Side-Chain Changes in an Antibody Fv Directed at an ArsR-Type Protein

The starting design is an antibody Fv modelled against a bacterial HTH arsR-type domain-containing protein. All structures and binding outcomes described here are computed, not measured.

Target sequence: MRDYSNMEANVEQAVELLKAMGNQHRLMILCVLQEEELSVSQLNERFPIPQSSLSQHLAWLRRAGFVKTRREAQTIYYRLDNDAVIDIIAMLHKHYCAD

Starting design: VH: DVQLQESGPSLVKPSQTLSLTCSVTGDSGDSLFGSWIRKFPGNRLEYMGFVNVFGNSFYNPSLKSRISITRDTSKNQYYLDLNSVTTEDTATYYCANDDDEYWGQGTLVTVSA VL: DIVLTQSPATLSVTPGNSVSLSCRASQSIEDLLHWYQQKSHESPRLLIKYTSELESGIPSRFSGSGSGTDFTLSINSVETEDFGMYFCQQLDDDNETFGGGTKLEIK

Predicted complex (target, then binder):
């Protein structure tokens, strides 16, 4: 470790990222979205929580920068955003969701 | 609990840049991204925008040519810069965290020659 | 922009009576709506999250309902401390716009 000041600043950002991901429902949503871009209805088919709770998590994840949206007619689709998020979710999927 | 406090000048001249700081204190993860909101005379609230955990920002389209919202995670601070102000930018400015659950006390900024 | 229309603009009520405040969205926002109270010279105070979730420390006489485009804040047995401005805010898109407010005042 050549420069602890750079490491400390980078660790703080990583800690904030991990805290943001530290919710069971949000993490499961991110794992499902790693596989494909989905609407709220399609997510709710795969993830059986109240749709209101799902929408609240998705709005939070969008503002936090973990997902982004695309509108197609009257439907909003969600996908993972940010390379660090994508890489972390891929790693977690490999270790906990691999068949 | 989390506490937010706005700081900056209370008087700004027209055509100048209004610069405010939001300082976040308290033991909470609820400071992952921050918002700026302002209240005009006459009780109208306007959402100005936010900055997320990655430092990327959203701006209200009515302001997007004049506004910058940034953050410094190591200081746990968010910043508002509003360029080219006019008297119509006179308002009380609030910062808020994540889901706008916690707000600062607000700071009145008057734009006057 | 998603426009929130609050009605009435002013609502006069005698303490002890119940009231309902309306917020109507220009398009569906599902349940992604917050309600705030603001008294003179104070910051907005979050009352209701996501249409119906009572914020910690808010009296149970406050409740919220609705979905899609039509939302209601209800106050059972209004108390003198409840007078002030009430705002709705939508969180469905990044431009988290506010309604124009309802002033609750003593009759």

Numbering is sequential along each chain. Binder residues are labelled VH or VL, and unlabelled residues belong to the target. VH Leu32, VH Phe33 and VH Phe54 cover a largely apolar surface that includes Leu17, Ala20, Trp60 and Phe66. VL Asp94 forms a salt bridge with Arg62, while VL Glu96 and VH Asp99 pair with Arg63. CDR-L1 and CDR-L2 lie against the helix bearing Ser55 and Gln56. Each candidate derives from the best design so far, termed the parent sequence.

1. Per the model, VL Glu53→Arg/VL Asp94→Trp probably lowers affinity for the target. The CDR-L2 arginine turns a marginal contact with Gln56 into a hydrogen bond, but the CDR-L3 tryptophan only grazes Arg62. The lost salt bridge, together with lost CDR-L1 contacts, may outweigh that gain.

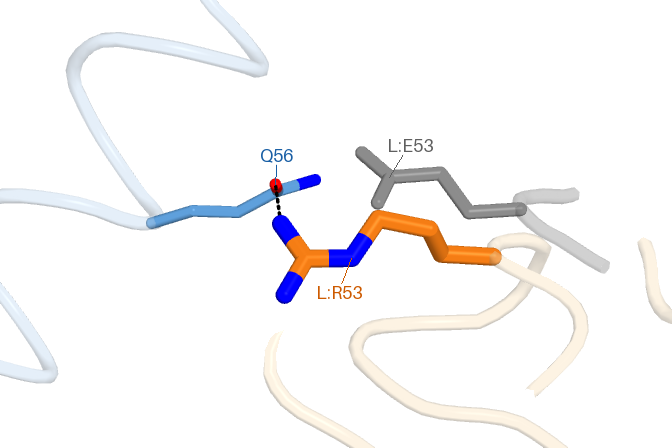
VL Glu53→Arg is shown beside Gln56, with the old side chain gray, the new one orange and the target blue. These views use one predicted model apiece and draw its polar contacts as dashes; the discussion ignores those that don't recur across predictions.

2. With VH Phe54→Tyr/VL Tyr50→Lys, the binder may well bind far less avidly, according to the prediction. In the parent, VH Phe54 lies among Leu17, Gly65, Phe66, Asn82 and Val85, and VL Tyr50 rests on Gln56. The candidate cannot be placed reliably, so its contacts offer no explanation.

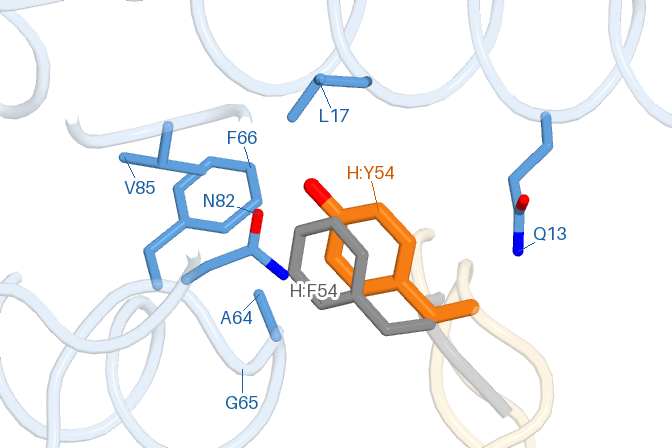
VH Phe54→Tyr is shown with target Leu17, Phe66, Asn82 and Val85.

3. Predicted affinity after VH Phe54→Ile/VL Gln27→Pro is essentially unchanged. The isoleucine retains only Gly65 and Asn82, but neighbouring VH Val53 now meets Ala64 and Phe66, perhaps compensating. The CDR-L1 proline gives up merely a glancing contact with Arg71. The parent sequence stays.

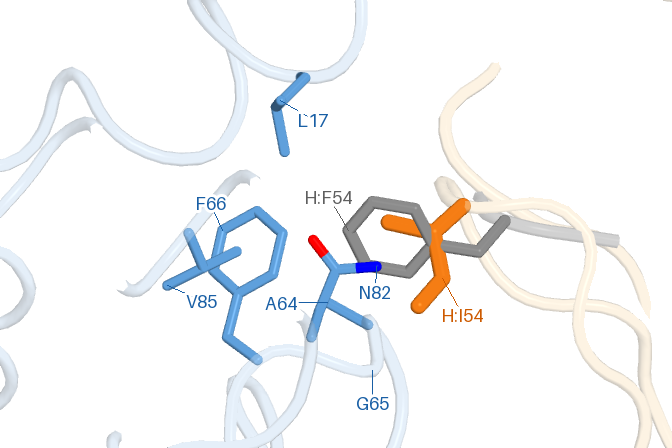
VH Phe54→Ile is shown with target Gly65, Phe66 and Asn82.

4. VL Glu53→Arg/VL Asp92→Val is a predicted winner for binding. The arginine hydrogen-bonds to Ser53 and Gln56, where glutamate scarcely reached the latter. In CDR-L3, valine exchanges a backbone hydrogen bond to Arg62 for packing against Ile76, a suitable aliphatic partner. VH Val53 also gains a main-chain hydrogen bond with Ala64. Neither change is tested alone, and both enter the parent sequence.

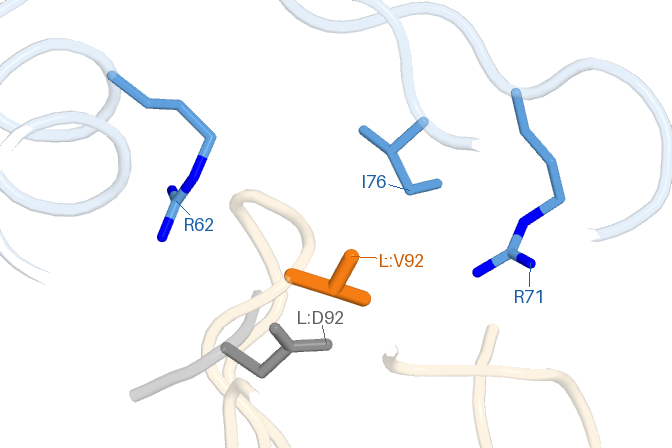
VL Asp92→Val is shown with target Arg62, Arg71 and Ile76.

5. With VH Asp30→Glu/VH Asn52→Trp in place, modelled binding is about the same as for the parent sequence, which is retained. Neither acid at VH position 30 makes a steady contact. The CDR-H2 tryptophan keeps Ala64 and trades Gly65 for Phe66, while VH Val53 loses its bond to Ala64, so gains and losses may cancel.

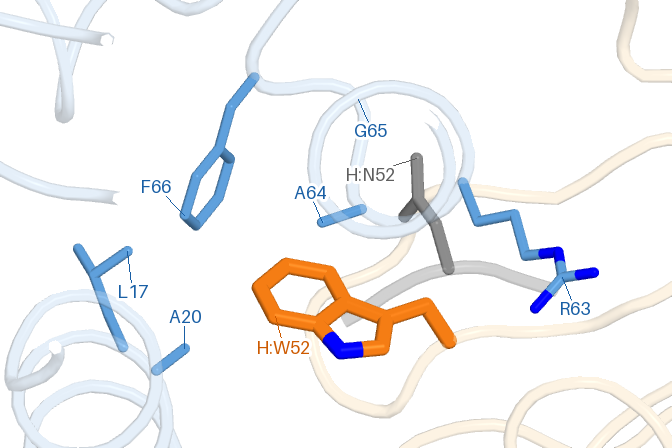
VH Asn52→Trp is shown with target Ala64, Gly65 and Phe66.

6. The model suggests that VH Asp30→Tyr/VL Asp31→His lowers affinity. The tyrosine finds no stable partner. In CDR-L1, histidine leans on Ser52 in place of the aspartate's hydrogen bond to Ser55, a plausible cost alongside packing lost elsewhere at Ala20 and Gln74.

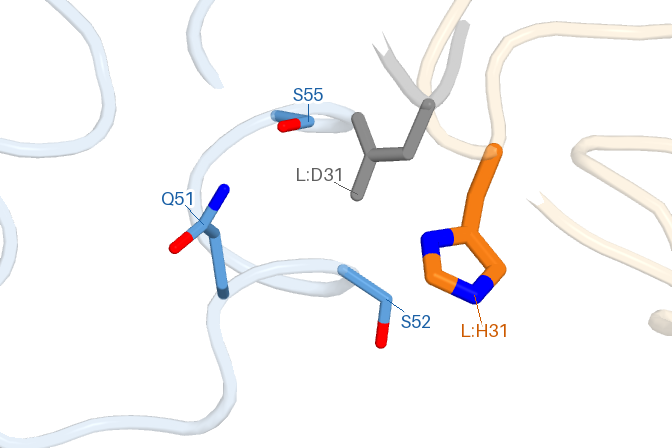
VL Asp31→His is shown with target Gln51, Ser52 and Ser55.

7. With VL Asp93→Leu/VL Asp94→Gly, the binder is expected to bind much less avidly. These CDR-L3 aspartates hold Arg62 through a backbone hydrogen bond and a salt bridge, respectively. Leucine merely rests against the arginine and glycine disengages, which probably leaves its positive charge poorly compensated.

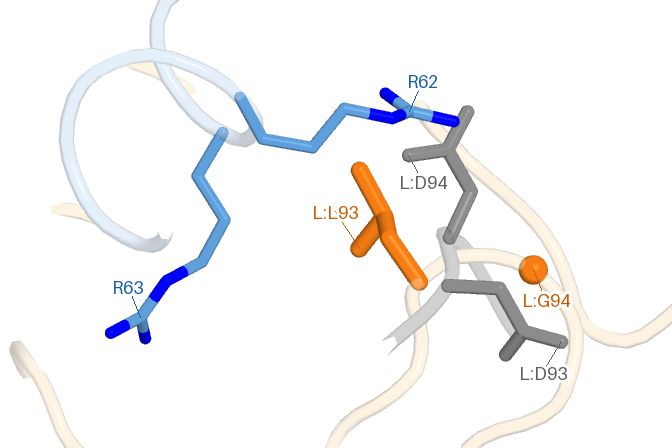
VL Asp93→Leu/VL Asp94→Gly is shown with target Arg62 and Arg63.

8. Computed affinity after VL Ser28→Leu/VL Leu91→Ile is reduced. VL position 28 keeps its backbone hydrogen bond to Arg71 and its contact with Gln74, and VL position 91 keeps its backbone bond to Arg62. The contacts do not explain the decline.

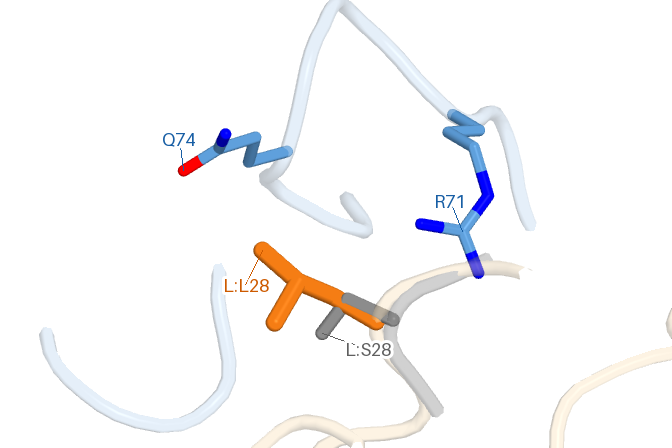
VL Ser28→Leu is shown with target Arg71 and Gln74.

9. VH Phe54→Leu/VL Leu32→Ile appears neutral for predicted binding and is not carried forward. The new leucine preserves packing with Leu17 and Phe66 and adds a backbone hydrogen bond to Gln13, suggesting that a smaller hydrophobe can serve here. The CDR-L1 isoleucine meets Ser55 just as its predecessor does.

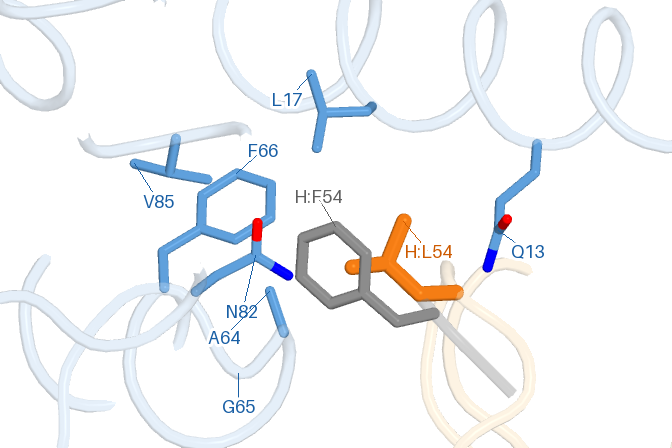
VH Phe54→Leu is shown with target Gln13, Leu17 and Phe66.

10. With VH Phe50→Tyr/VH Val53→Phe in place, predicted binding is stronger than for the parent sequence. The tyrosine still lies against Arg63 and adds a hydrogen bond to Arg62. The phenylalanine keeps the main-chain bond with Ala64 but shifts its packing from Ala64 and Phe66 to the helical residues Gln13, Glu16 and Leu17. The added bond and the longer reach could each contribute, and both CDR-H2 changes are adopted.

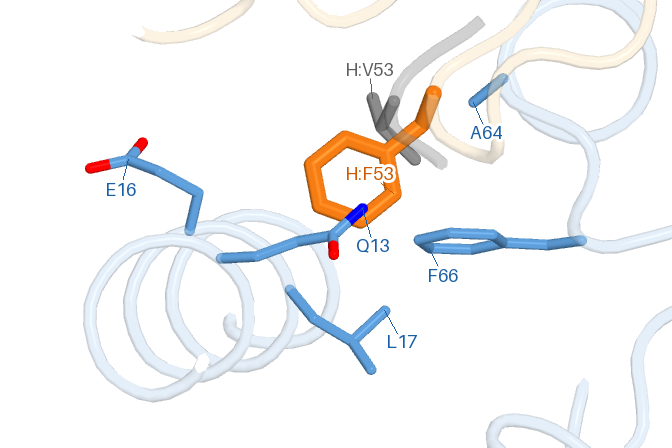
VH Val53→Phe is shown with target Gln13, Glu16, Leu17 and Ala64.

11. Per the model, VH Phe53→Ile/VH Asp99→Thr probably does not alter affinity. Isoleucine retains Leu17 and the main-chain bond, exchanging Gln13 and Glu16 for Ala64 and Phe66. In CDR-H3, threonine replaces a hydrogen bond to Gln56 with packing against Ala59 and Arg63. A new salt bridge from framework VH Arg71 to Glu16 may help balance the losses. The parent sequence stands.

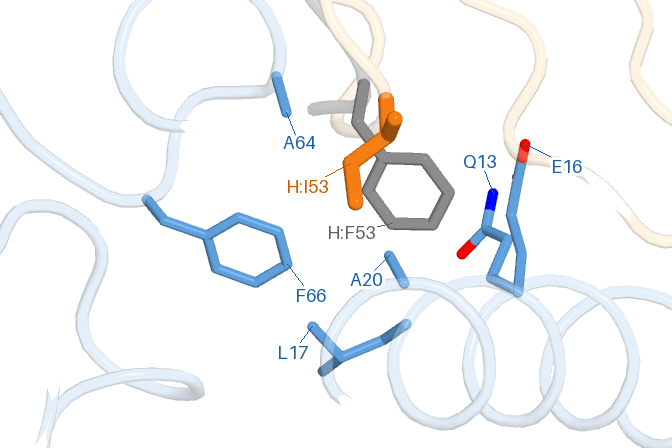
VH Phe53→Ile is shown with target Leu17, Ala64 and Phe66.

12. With VH Leu32→Val/VL Tyr50→Gln, the modelled binder may well bind more avidly. The CDR-H1 valine keeps Ala20 and Trp60 and adds Ala64, consistent with a compact hydrophobe fitting this patch. The CDR-L2 glutamine keeps Gln56 and moves from Ser55 and Ala59 to Ser52, polar surroundings that should suit an amide. VH Asp99 loses its bond to Gln56, but the pair becomes part of the parent sequence.

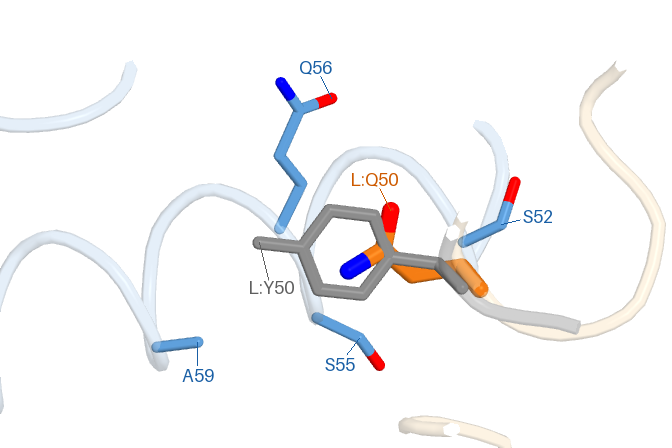
VL Tyr50→Gln is shown with target Ser52, Ser55, Gln56 and Ala59.

13. Predicted affinity after VH Val32→Glu/VL Glu96→Gln is sharply reduced. The new glutamate abandons the valine's apolar contacts and brings negative charge close to Glu16. The glutamine, being neutral, forfeits the salt bridges to Arg62 and Arg63 and only brushes them. Either defect could account for the loss.

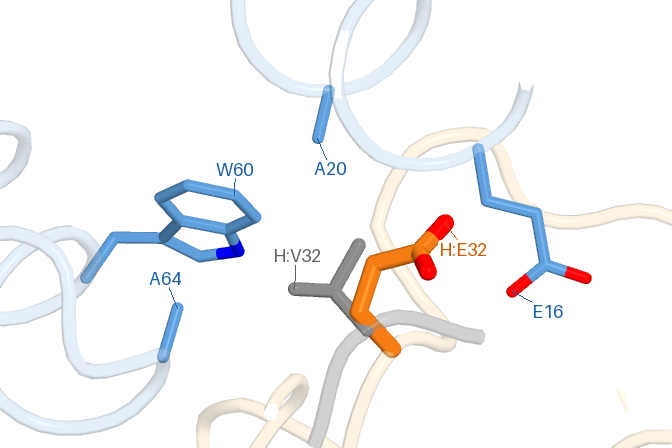
VH Val32→Glu is shown with target Glu16, Ala20, Trp60 and Ala64.

14. VL Asp93→Arg/VL Glu96→Gln loses by a wide margin in computed binding. The arginine gives up a backbone hydrogen bond to Arg62 and approaches the like-charged Arg71, while glutamine again removes the salt bridges of VL Glu96. A less acidic CDR-L3 seems ill matched to this basic surface.

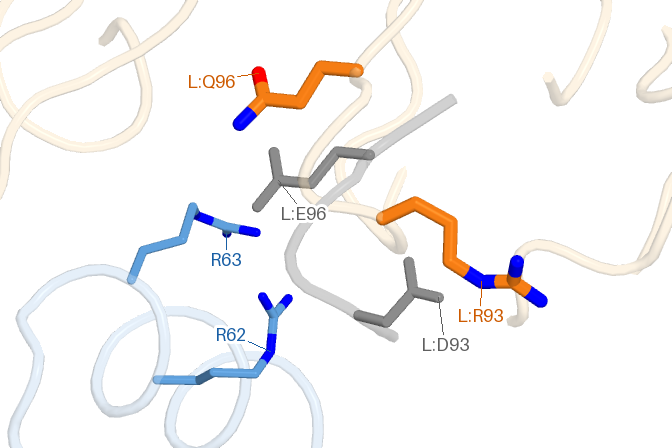
VL Asp93→Arg/VL Glu96→Gln is shown with target Arg62 and Arg63.

15. With VH Phe54→Gly/VL Ser28→Glu in place, modelled binding is weaker than for the parent sequence. The glutamate preserves the serine's contacts with Arg71 and Gln74, whereas glycine surrenders all the ring's packing. Uncovering Leu17, Phe66 and Val85 is the likelier cause, although the changes are not separated.

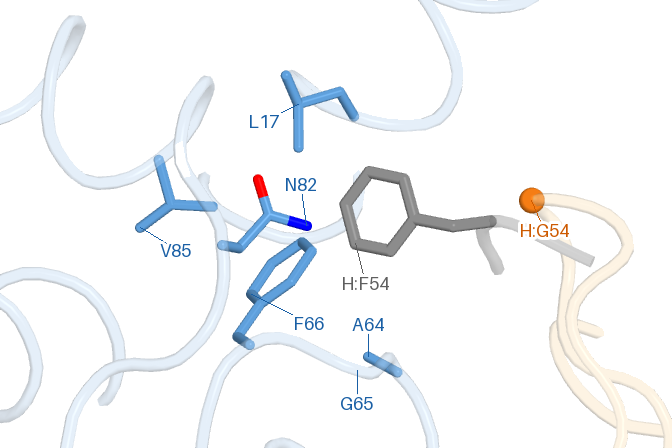
VH Phe54→Gly is shown with target Leu17, Phe66 and Val85.

16. According to the model, VH Phe33→Leu/VH Asn52→Ser probably lowers affinity greatly. The CDR-H1 phenylalanine spans Trp60, Arg63 and Ala64, of which leucine retains only Arg63. Serine loses the asparagine's packing with Ala64 and Gly65 and hardly reaches the target. Shrinking both side chains presumably loosens the centre of the interface.

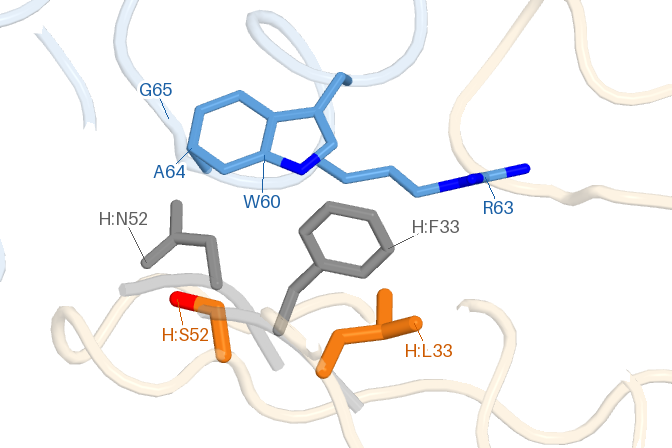
VH Phe33→Leu/VH Asn52→Ser is shown with target Trp60, Arg63, Ala64 and Gly65.

17. With VL Leu32→Tyr/VL Glu96→Trp, the binder is predicted to bind far less avidly. The tyrosine extends beyond Ser55 to Ala59 and Tyr78, hydrogen-bonding to the latter. The tryptophan rests on Arg63 but cannot replace the glutamate's salt bridges, and VL Asp93 loses its backbone bond to Arg62. Extra packing apparently fails to repay the lost charge pairing.

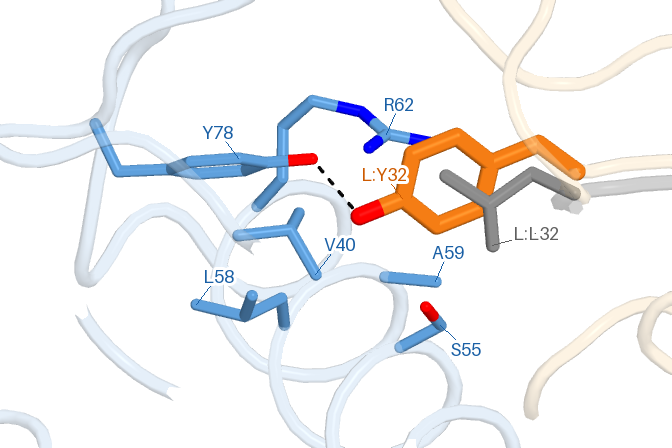
VL Leu32→Tyr is shown with target Ser55, Ala59 and Tyr78.

The best design overall is candidate 12, carrying VH Leu32→Val/VH Phe50→Tyr/VH Val53→Phe/VL Tyr50→Gln/VL Glu53→Arg/VL Asp92→Val. Its interface is modelled with confidence, and its predicted binding is far better than that of the starting design.

Final design: VH: DVQLQESGPSLVKPSQTLSLTCSVTGDSGDSVFGSWIRKFPGNRLEYMGYVNFFGNSFYNPSLKSRISITRDTSKNQYYLDLNSVTTEDTATYYCANDDDEYWGQGTLVTVSA VL: DIVLTQSPATLSVTPGNSVSLSCRASQSIEDLLHWYQQKSHESPRLLIKQTSRLESGIPSRFSGSGSGTDFTLSINSVETEDFGMYFCQQLVDDNETFGGGTKLEIK

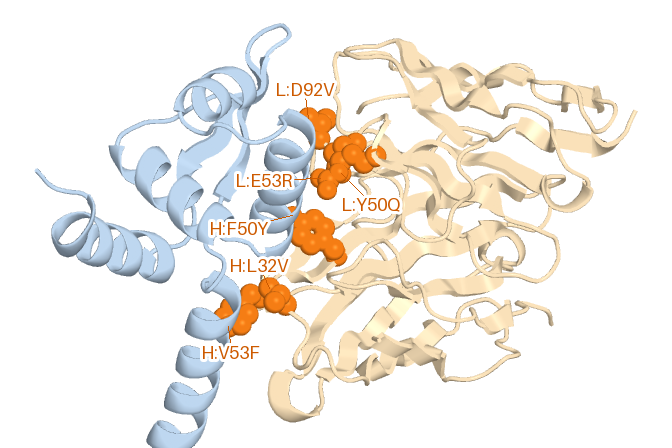
The final complex is shown with the target pale blue, the binder pale orange and the side chains that differ from the start as orange spheres.

Against this target, the predictions favor an acidic CDR-L3 facing Arg62 and Arg63. VL Asp94 and VL Glu96 supply salt bridges, supported by the backbone of VL Asp93 and by VH Asp100 from CDR-H3. They also favor hydrophobic cover of the adjoining surface: a compact side chain at VH 32, an aromatic ring at VH 33 and sizeable apolar residues at VH 53 and VH 54, where aliphatic replacements appear tolerated. Tyrosine fits at VH 50 against Arg63, valine at VL 92 against Ile76, and long polar side chains at VL 50 and VL 53 along Ser52, Ser53 and Gln56.

The predictions disfavor removing the acids at VL 94 or VL 96, placing negative charge at VH 32 or positive charge at VL 93, emptying VH 54, and shrinking VH 33 and VH 52 together. Because every candidate carries paired changes, these preferences at single positions remain inferences.